# Shaping an antibody to a Variovorax GGDEF domain-containing protein

A lysine stands out on one loop of the target, a GGDEF domain-containing protein from an unclassified Variovorax. A tyrosine lies two positions along, and the target's N-terminal helix is nearby. The binder is an antibody Fv. All structures and binding outcomes here come from computation, and none has been measured.

Target: MGLGVELVSRLAPLVQDVVITGHDRDAVGMLVFPSAQAGQRPREELTAALLRTMRAMHDEGAGSSRCPVRALVLTSPPDIDAGEITDKGYINQRAVLLRRAAEVERLHADVCDPEVVRGD

Starting design: VH: EVQLVESGGGVVQPGGSLRLSCAASGFTLGIYNMSWIRQAPGKGLEWVSGILRNGGKTYYRDSVKGRFTISRDNSRKTLYLQMNSLRAEDTAVYYCARELFDSDYDPDTGYWGQGTTVTVSS VL: DIVMTQTPLSLPVTPGEPASISCRSNQDITDVNGDDDLEWYLQKPGQSPRLLIYKASNRASGVPDRFSGSGAGTDFTLRISRVEAEDVGVYYCMQDVKYPYTFGQGTKVDIK

Numbering is sequential along each chain. Antibody residues are marked heavy or light, and all others belong to the target, including that lysine, K88, and tyrosine, Y90.

## Mutant 1

Problem: How does heavy N33Q + L52Q + D102L, spanning all three heavy CDRs, change the starting design?

Solution: The modelled interaction gets much weaker. Both glutamines hydrogen-bond to the target backbone, but leucine cannot keep the salt bridge from heavy D102 to K88. Y90 loses its packing against heavy 33, R53 and F101, and its hydrogen bond to the heavy L100 backbone. New light-chain contacts apparently cannot compensate.

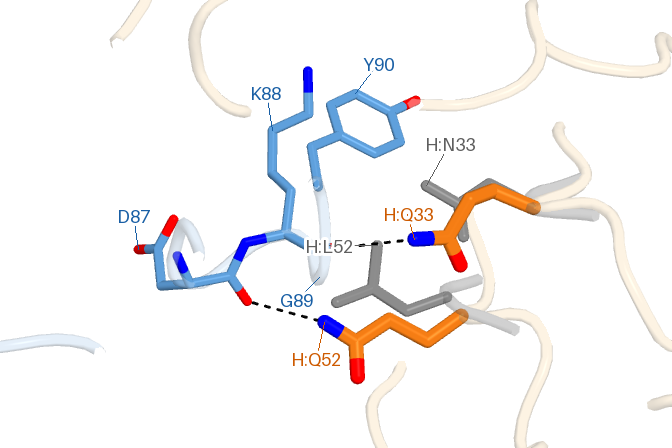
Heavy N33Q and L52Q near target D87, K88 and Y90, with old side chains gray, new ones orange and target residues blue. Each close-up shows one of several predicted models, with close polar atoms joined by dashes; the description keeps to bonds found in a majority of the models.

## Mutant 2

Problem: What follows from heavy N33G + N54F + F101S?

Solution: Predicted binding is far weaker, and the model finds no reliable placement for the antibody. Heavy N33 and F101 both lie against Y90 in the starting design, so shrinking them may remove its support. Phenylalanine also adds bulk in CDR-H2, where heavy N54 only grazes Q16 and G89.

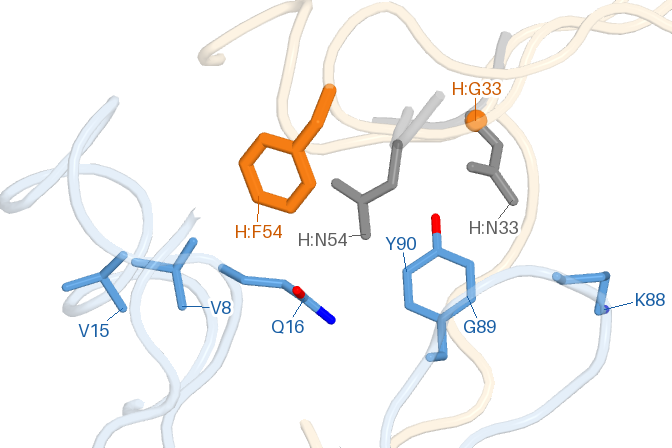
Heavy N54F and N33G with target Q16, K88, G89 and Y90.

## Mutant 3

Problem: What does heavy G55D + L100M + F101Y do?

Solution: The modelled interaction gets stronger, making this the best design so far. In CDR-H3, heavy Y101 keeps an aromatic ring against V5 and Y90, and heavy M100 retains the backbone hydrogen bond to Y90. Heavy 55 makes no lasting contact before or after. Light N33 gains a hydrogen bond to N92, while heavy D104 leaves G2 and G4. These shifts single out no substitution as the cause.

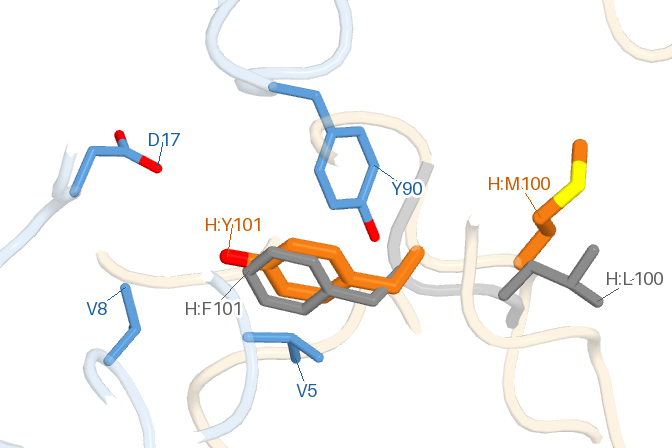
Heavy F101Y and L100M beside target V5, V8, D17 and Y90.

## Mutant 4

Problem: How does heavy I31Y + D108F with light D96N fare?

Solution: It is expected to hurt badly, and no dependable complex emerges. Heavy I31 normally rests on V8 and S9 of the helix, where tyrosine may be too large. Light D96 bonds to K88 through its backbone, but asparagine removes a negative charge near that lysine. Heavy D108 only brushes M1.

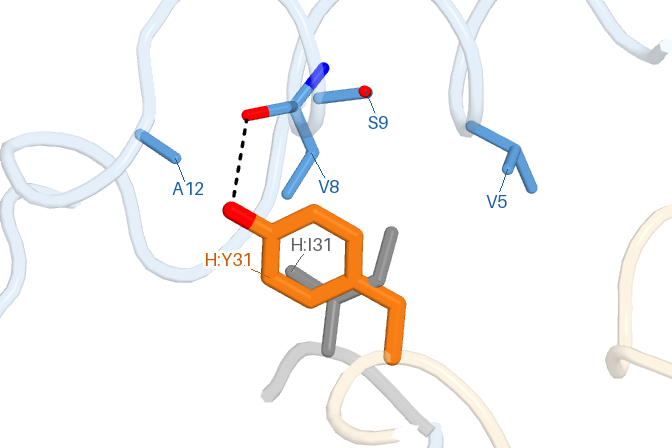
Heavy I31Y near target V5, V8, S9 and A12.

## Mutant 5

Problem: What is the effect of heavy N33S + Y101F + D106S?

Solution: The modelled interaction weakens. Heavy N33 hydrogen-bonds to the K88 backbone and to Y90, also packing on the latter, whereas the shorter serine hardly reaches either. That is the likeliest cost, since heavy F101 still packs on V5 and Y90, and heavy 106 merely skims G2 in both forms.

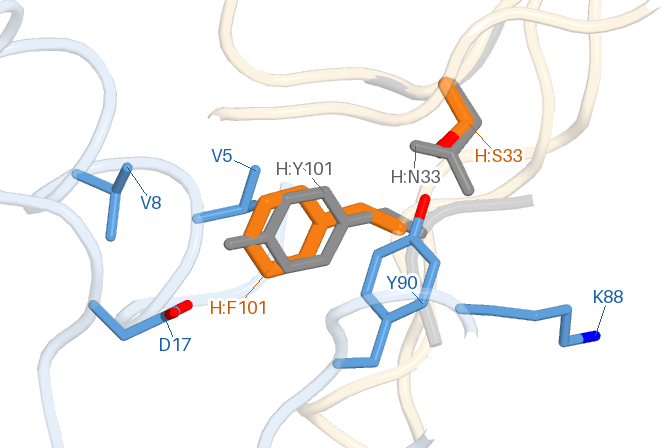
Heavy Y101F and N33S with target V5, K88 and Y90.

## Mutant 6

Problem: What happens with heavy Y32V + D108R and light N33Q?

Solution: The predicted interaction becomes much weaker. In CDR-L1, the longer glutamine rests against N92 without the hydrogen bond that light N33 makes. Heavy 32 and 108 have only marginal contacts before and after, so the visible changes do not fully explain so large a drop.

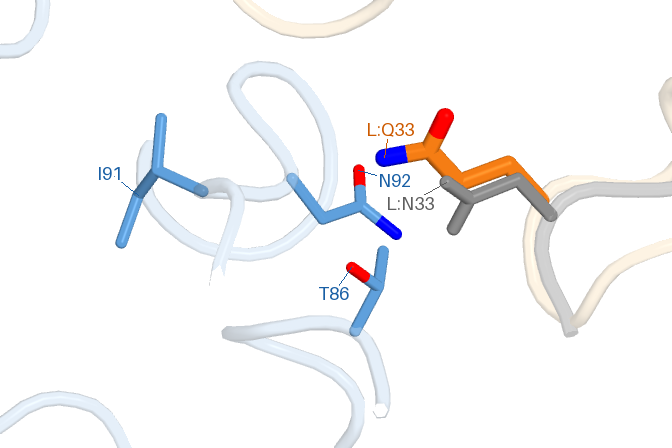
Light N33Q beside target T86, I91 and N92.

## Mutant 7

Problem: How does the design respond to light T30V + Y99R + Y101K?

Solution: The combination is expected to help and becomes the best design so far. Light Y101 in CDR-L3 packs on K88, but its lysine replacement has no stable contact. K88 now forms salt bridges with light D37 and D96, perhaps because removing the ring lets it reach them. Light R99 just grazes D87, and light 30 stays out of contact.

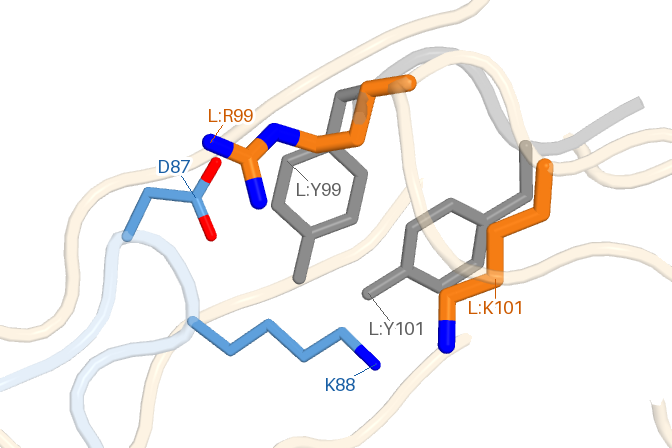
Light Y99R and Y101K near target D87 and K88.

## Mutant 8

Problem: What comes of heavy L52Y + Y101L with light R99L?

Solution: The modelled interaction weakens sharply. Heavy Y52 still packs on K88 and heavy L101 on V5 and Y90, while light L99 loses the faint contact with D87. However, the hydrogen bonds from heavy R53 to G89 and heavy M100 to Y90 disappear. Exchanging flat rings and branched side chains may seat the target loop differently.

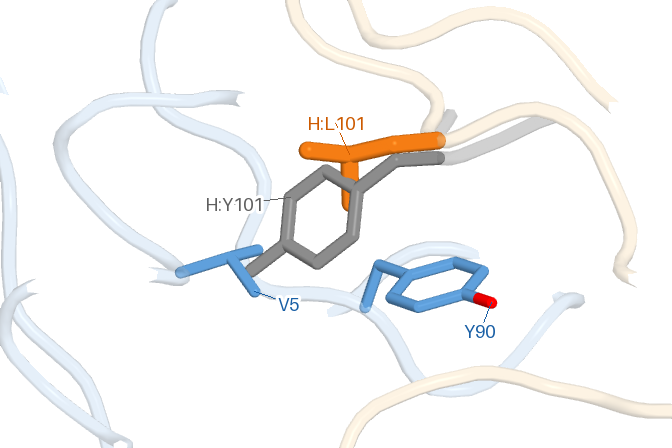
Heavy Y101L with target V5 and Y90, the old binder overlaid on the new pose.

## Mutant 9

Problem: What do the leucines of heavy Y105L + light V97L do?

Solution: The modelled interaction stays about the same, and the mutant is not carried forward. Neither original residue has a persistent contact. Heavy L105 now packs on Q93 and R94, light L97 brushes K88, and heavy D106 engages G4 and V5. Added contacts need not improve a prediction, and leucine offers little to the polar ends of glutamine and arginine.

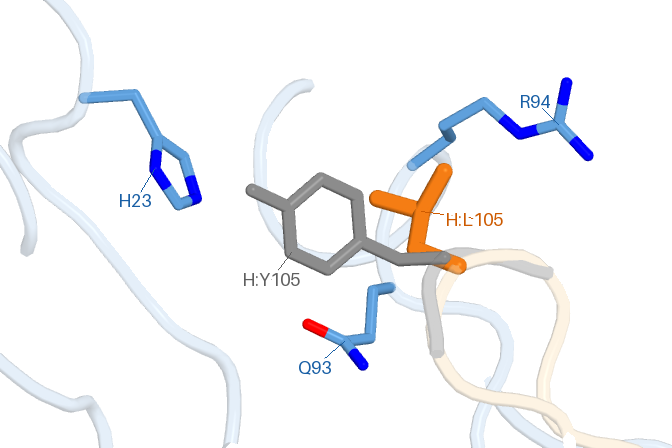
Heavy Y105L near target H23, Q93 and R94.

## Mutant 10

Problem: What results from heavy T28S + I31V + D108I?

Solution: These substitutions are expected to hurt. In CDR-H1, heavy S28 loses the threonine's hydrogen bond to S9 despite keeping a hydroxyl. Heavy V31 still covers V8 and S9, though with a smaller side chain. A looser fit to the helix may outweigh the new packing of heavy I108 on V5.

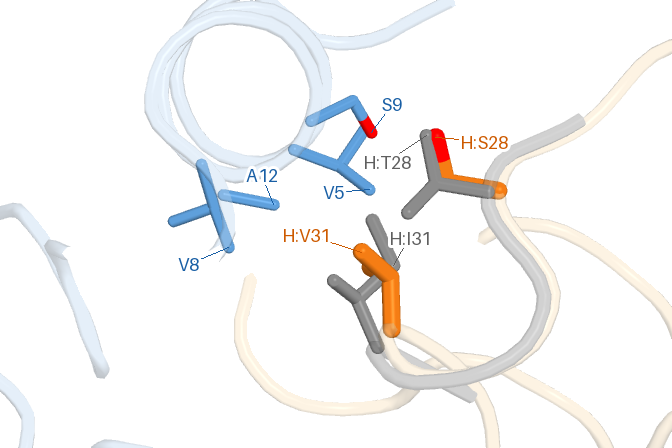
Heavy I31V and T28S along target V5, V8, S9 and A12.

## Mutant 11

Problem: What does heavy Y32I + D102K mean for binding?

Solution: The modelled interaction is far weaker. Heavy 32 packs on V5 either way, but heavy 102 trades its salt bridge to K88 and its packing on Y90 for a positive charge close to K88. Repulsion is a plausible cause, and the heavy M100 backbone bond to Y90 goes too. Mutant 1 also removes this aspartate and fares poorly.

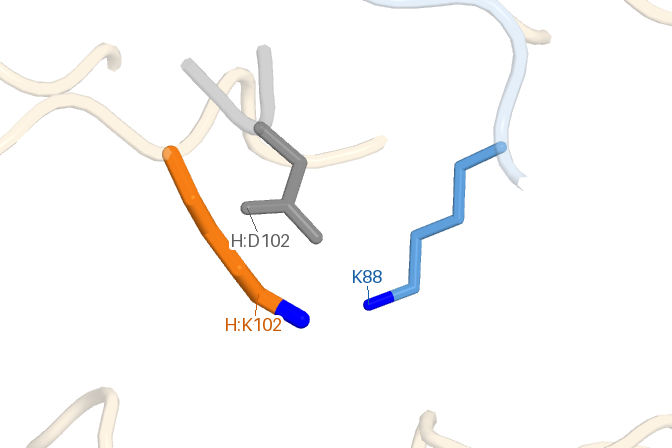
Heavy D102K beside target K88, the old binder overlaid on the new pose.

## Mutant 12

Problem: How does heavy Y101S + D106Y, within CDR-H3, perform?

Solution: It is expected to hurt greatly. Heavy S101 touches Y90 but no longer spans to V5, and heavy M100 again loses its bond to Y90. Heavy 106 moves from G2 to V5 as a tyrosine, yet a ring there seems no substitute for one lying between helix and loop.

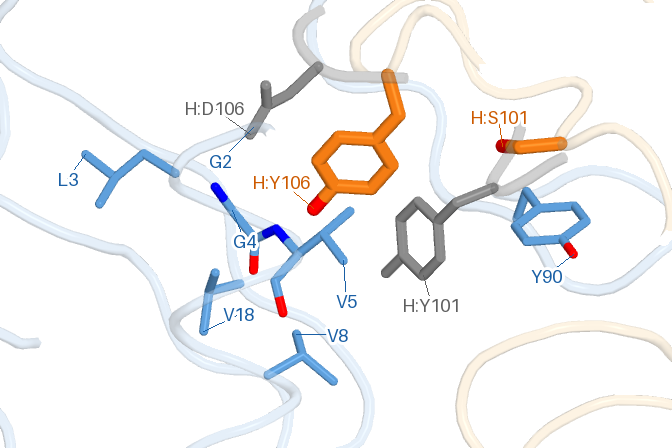
Heavy D106Y and Y101S with target G2, G4, V5 and Y90.

## Mutant 13

Problem: Where does heavy N54G + Y101F + Y105D lead?

Solution: The predicted interaction gets weaker. Glycine gives up the packing of heavy N54 on Q16, and heavy N33 stops packing on Y90. Heavy D105 gains a hydrogen bond to the G4 backbone, while heavy F101 keeps the tyrosine's partners. Y101F also appears in mutant 5, so the hydroxyl may matter, but neither mutant isolates it.

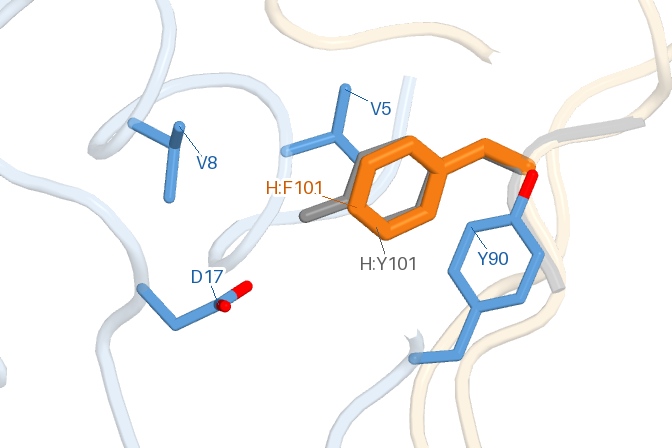
Heavy Y101F among target V5, V8, D17 and Y90.

## Mutant 14

Problem: What is the outcome of heavy Y105D + P107Y?

Solution: The modelled interaction strengthens, and this is now the best design so far. Both positions previously lack lasting contacts. Heavy D105 forms a salt bridge with R94, and heavy Y107 bonds backbone to backbone with G2, possibly using the amide hydrogen that proline lacks.

Heavy D104 gains a bond to Q93 and heavy D106 settles against the start of the helix, although heavy T28 loses its bond to S9 and heavy D102 its packing on Y90. Y105D has a different partner in mutant 13, so its value probably depends on the surrounding loop.

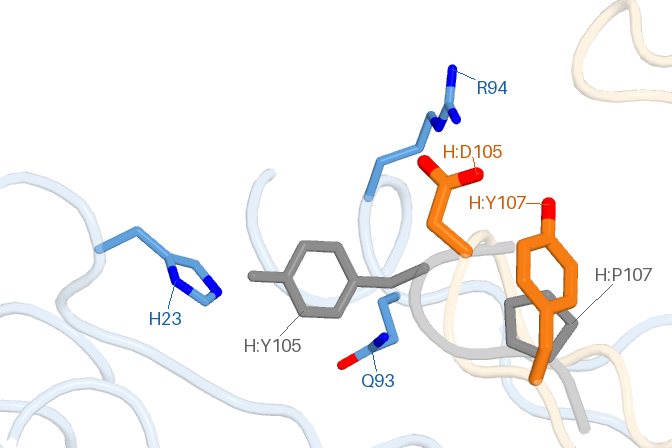
Heavy P107Y and Y105D near target H23, Q93 and R94.

## Mutant 15

Problem: What does heavy M100P + D106G do to the complex?

Solution: A large weakening is predicted. Heavy D106 hydrogen-bonds to the backbone of L3, G4 and V5, as expected of an aspartate capping the exposed amides of a helix. Glycine cannot do this and only skims G2. Heavy P100 keeps the backbone bond to Y90, but heavy S103 and D104 lose bonds along I91 to Q93, suggesting that CDR-H3 shifts.

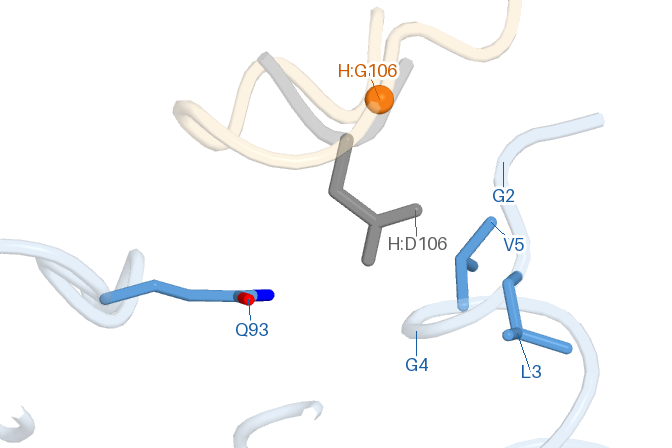
Heavy D106G beside target G2, L3, G4 and V5.

## Mutant 16

Problem: How does heavy S103H + D106T compare?

Solution: The modelled interaction gets weaker. Heavy T106 packs on V5 without capping the helix. Heavy H103 rests on Y90 but loses the serine's hydrogen bonds to I91 and Q93, and heavy D104 loosens from Q93 and R94. Both positions apparently gain more from well-placed hydrogen bonds than from packing.

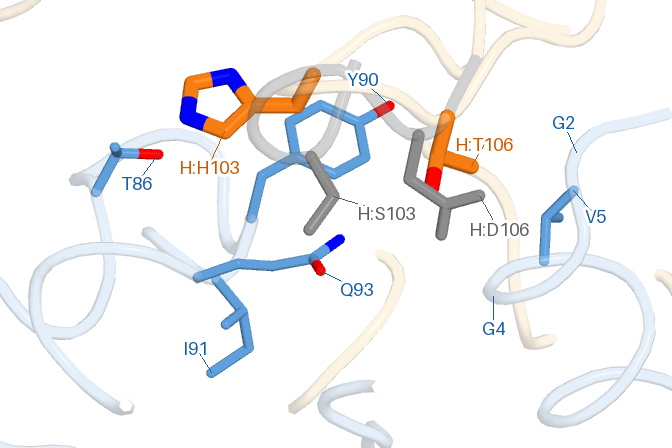
Heavy D106T and S103H with target G4, V5, Y90, I91 and Q93.

## What this target wants from a binder

Mutant 14 is the best overall, with a confidently modelled interface and far stronger predicted binding than the start. It carries heavy G55D + L100M + F101Y + Y105D + P107Y and light T30V + Y99R + Y101K.

Final design: VH: EVQLVESGGGVVQPGGSLRLSCAASGFTLGIYNMSWIRQAPGKGLEWVSGILRNDGKTYYRDSVKGRFTISRDNSRKTLYLQMNSLRAEDTAVYYCAREMYDSDDDYDTGYWGQGTTVTVSS VL: DIVMTQTPLSLPVTPGEPASISCRSNQDIVDVNGDDDLEWYLQKPGQSPRLLIYKASNRASGVPDRFSGSGAGTDFTLRISRVEAEDVGVYYCMQDVKRPKTFGQGTKVDIK

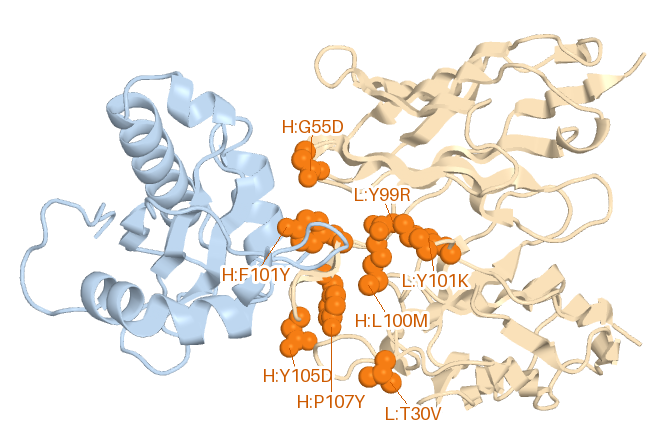
The final complex, with the target pale blue, the binder pale orange and side chains differing from the start as orange spheres.

Because substitutions come in groups, each preference is an inference. Around K88, the predictions favor acidic partners, light D37 and D96. They also favor keeping heavy D102, although it makes no firm contact in the final model.

Around Y90, they favor asparagine at heavy 33, the backbone bond from heavy 100, and an aromatic ring, preferably tyrosine, at heavy 101 reaching V5. Heavy R53, never varied, pairs with D17.

On the helix, they favor isoleucine at heavy 31, a capping aspartate at heavy 106 and a backbone bond from heavy 107 to G2. From I91 to R94, they favor short polar side chains: heavy S103, light N33, and heavy D104 and D105 facing the arginine.

The predictions disfavor a positive charge at heavy 102, small or aliphatic residues at heavy 101, shortening heavy N33, and trading the hydrogen bonds of heavy 103 and 106 for bulk.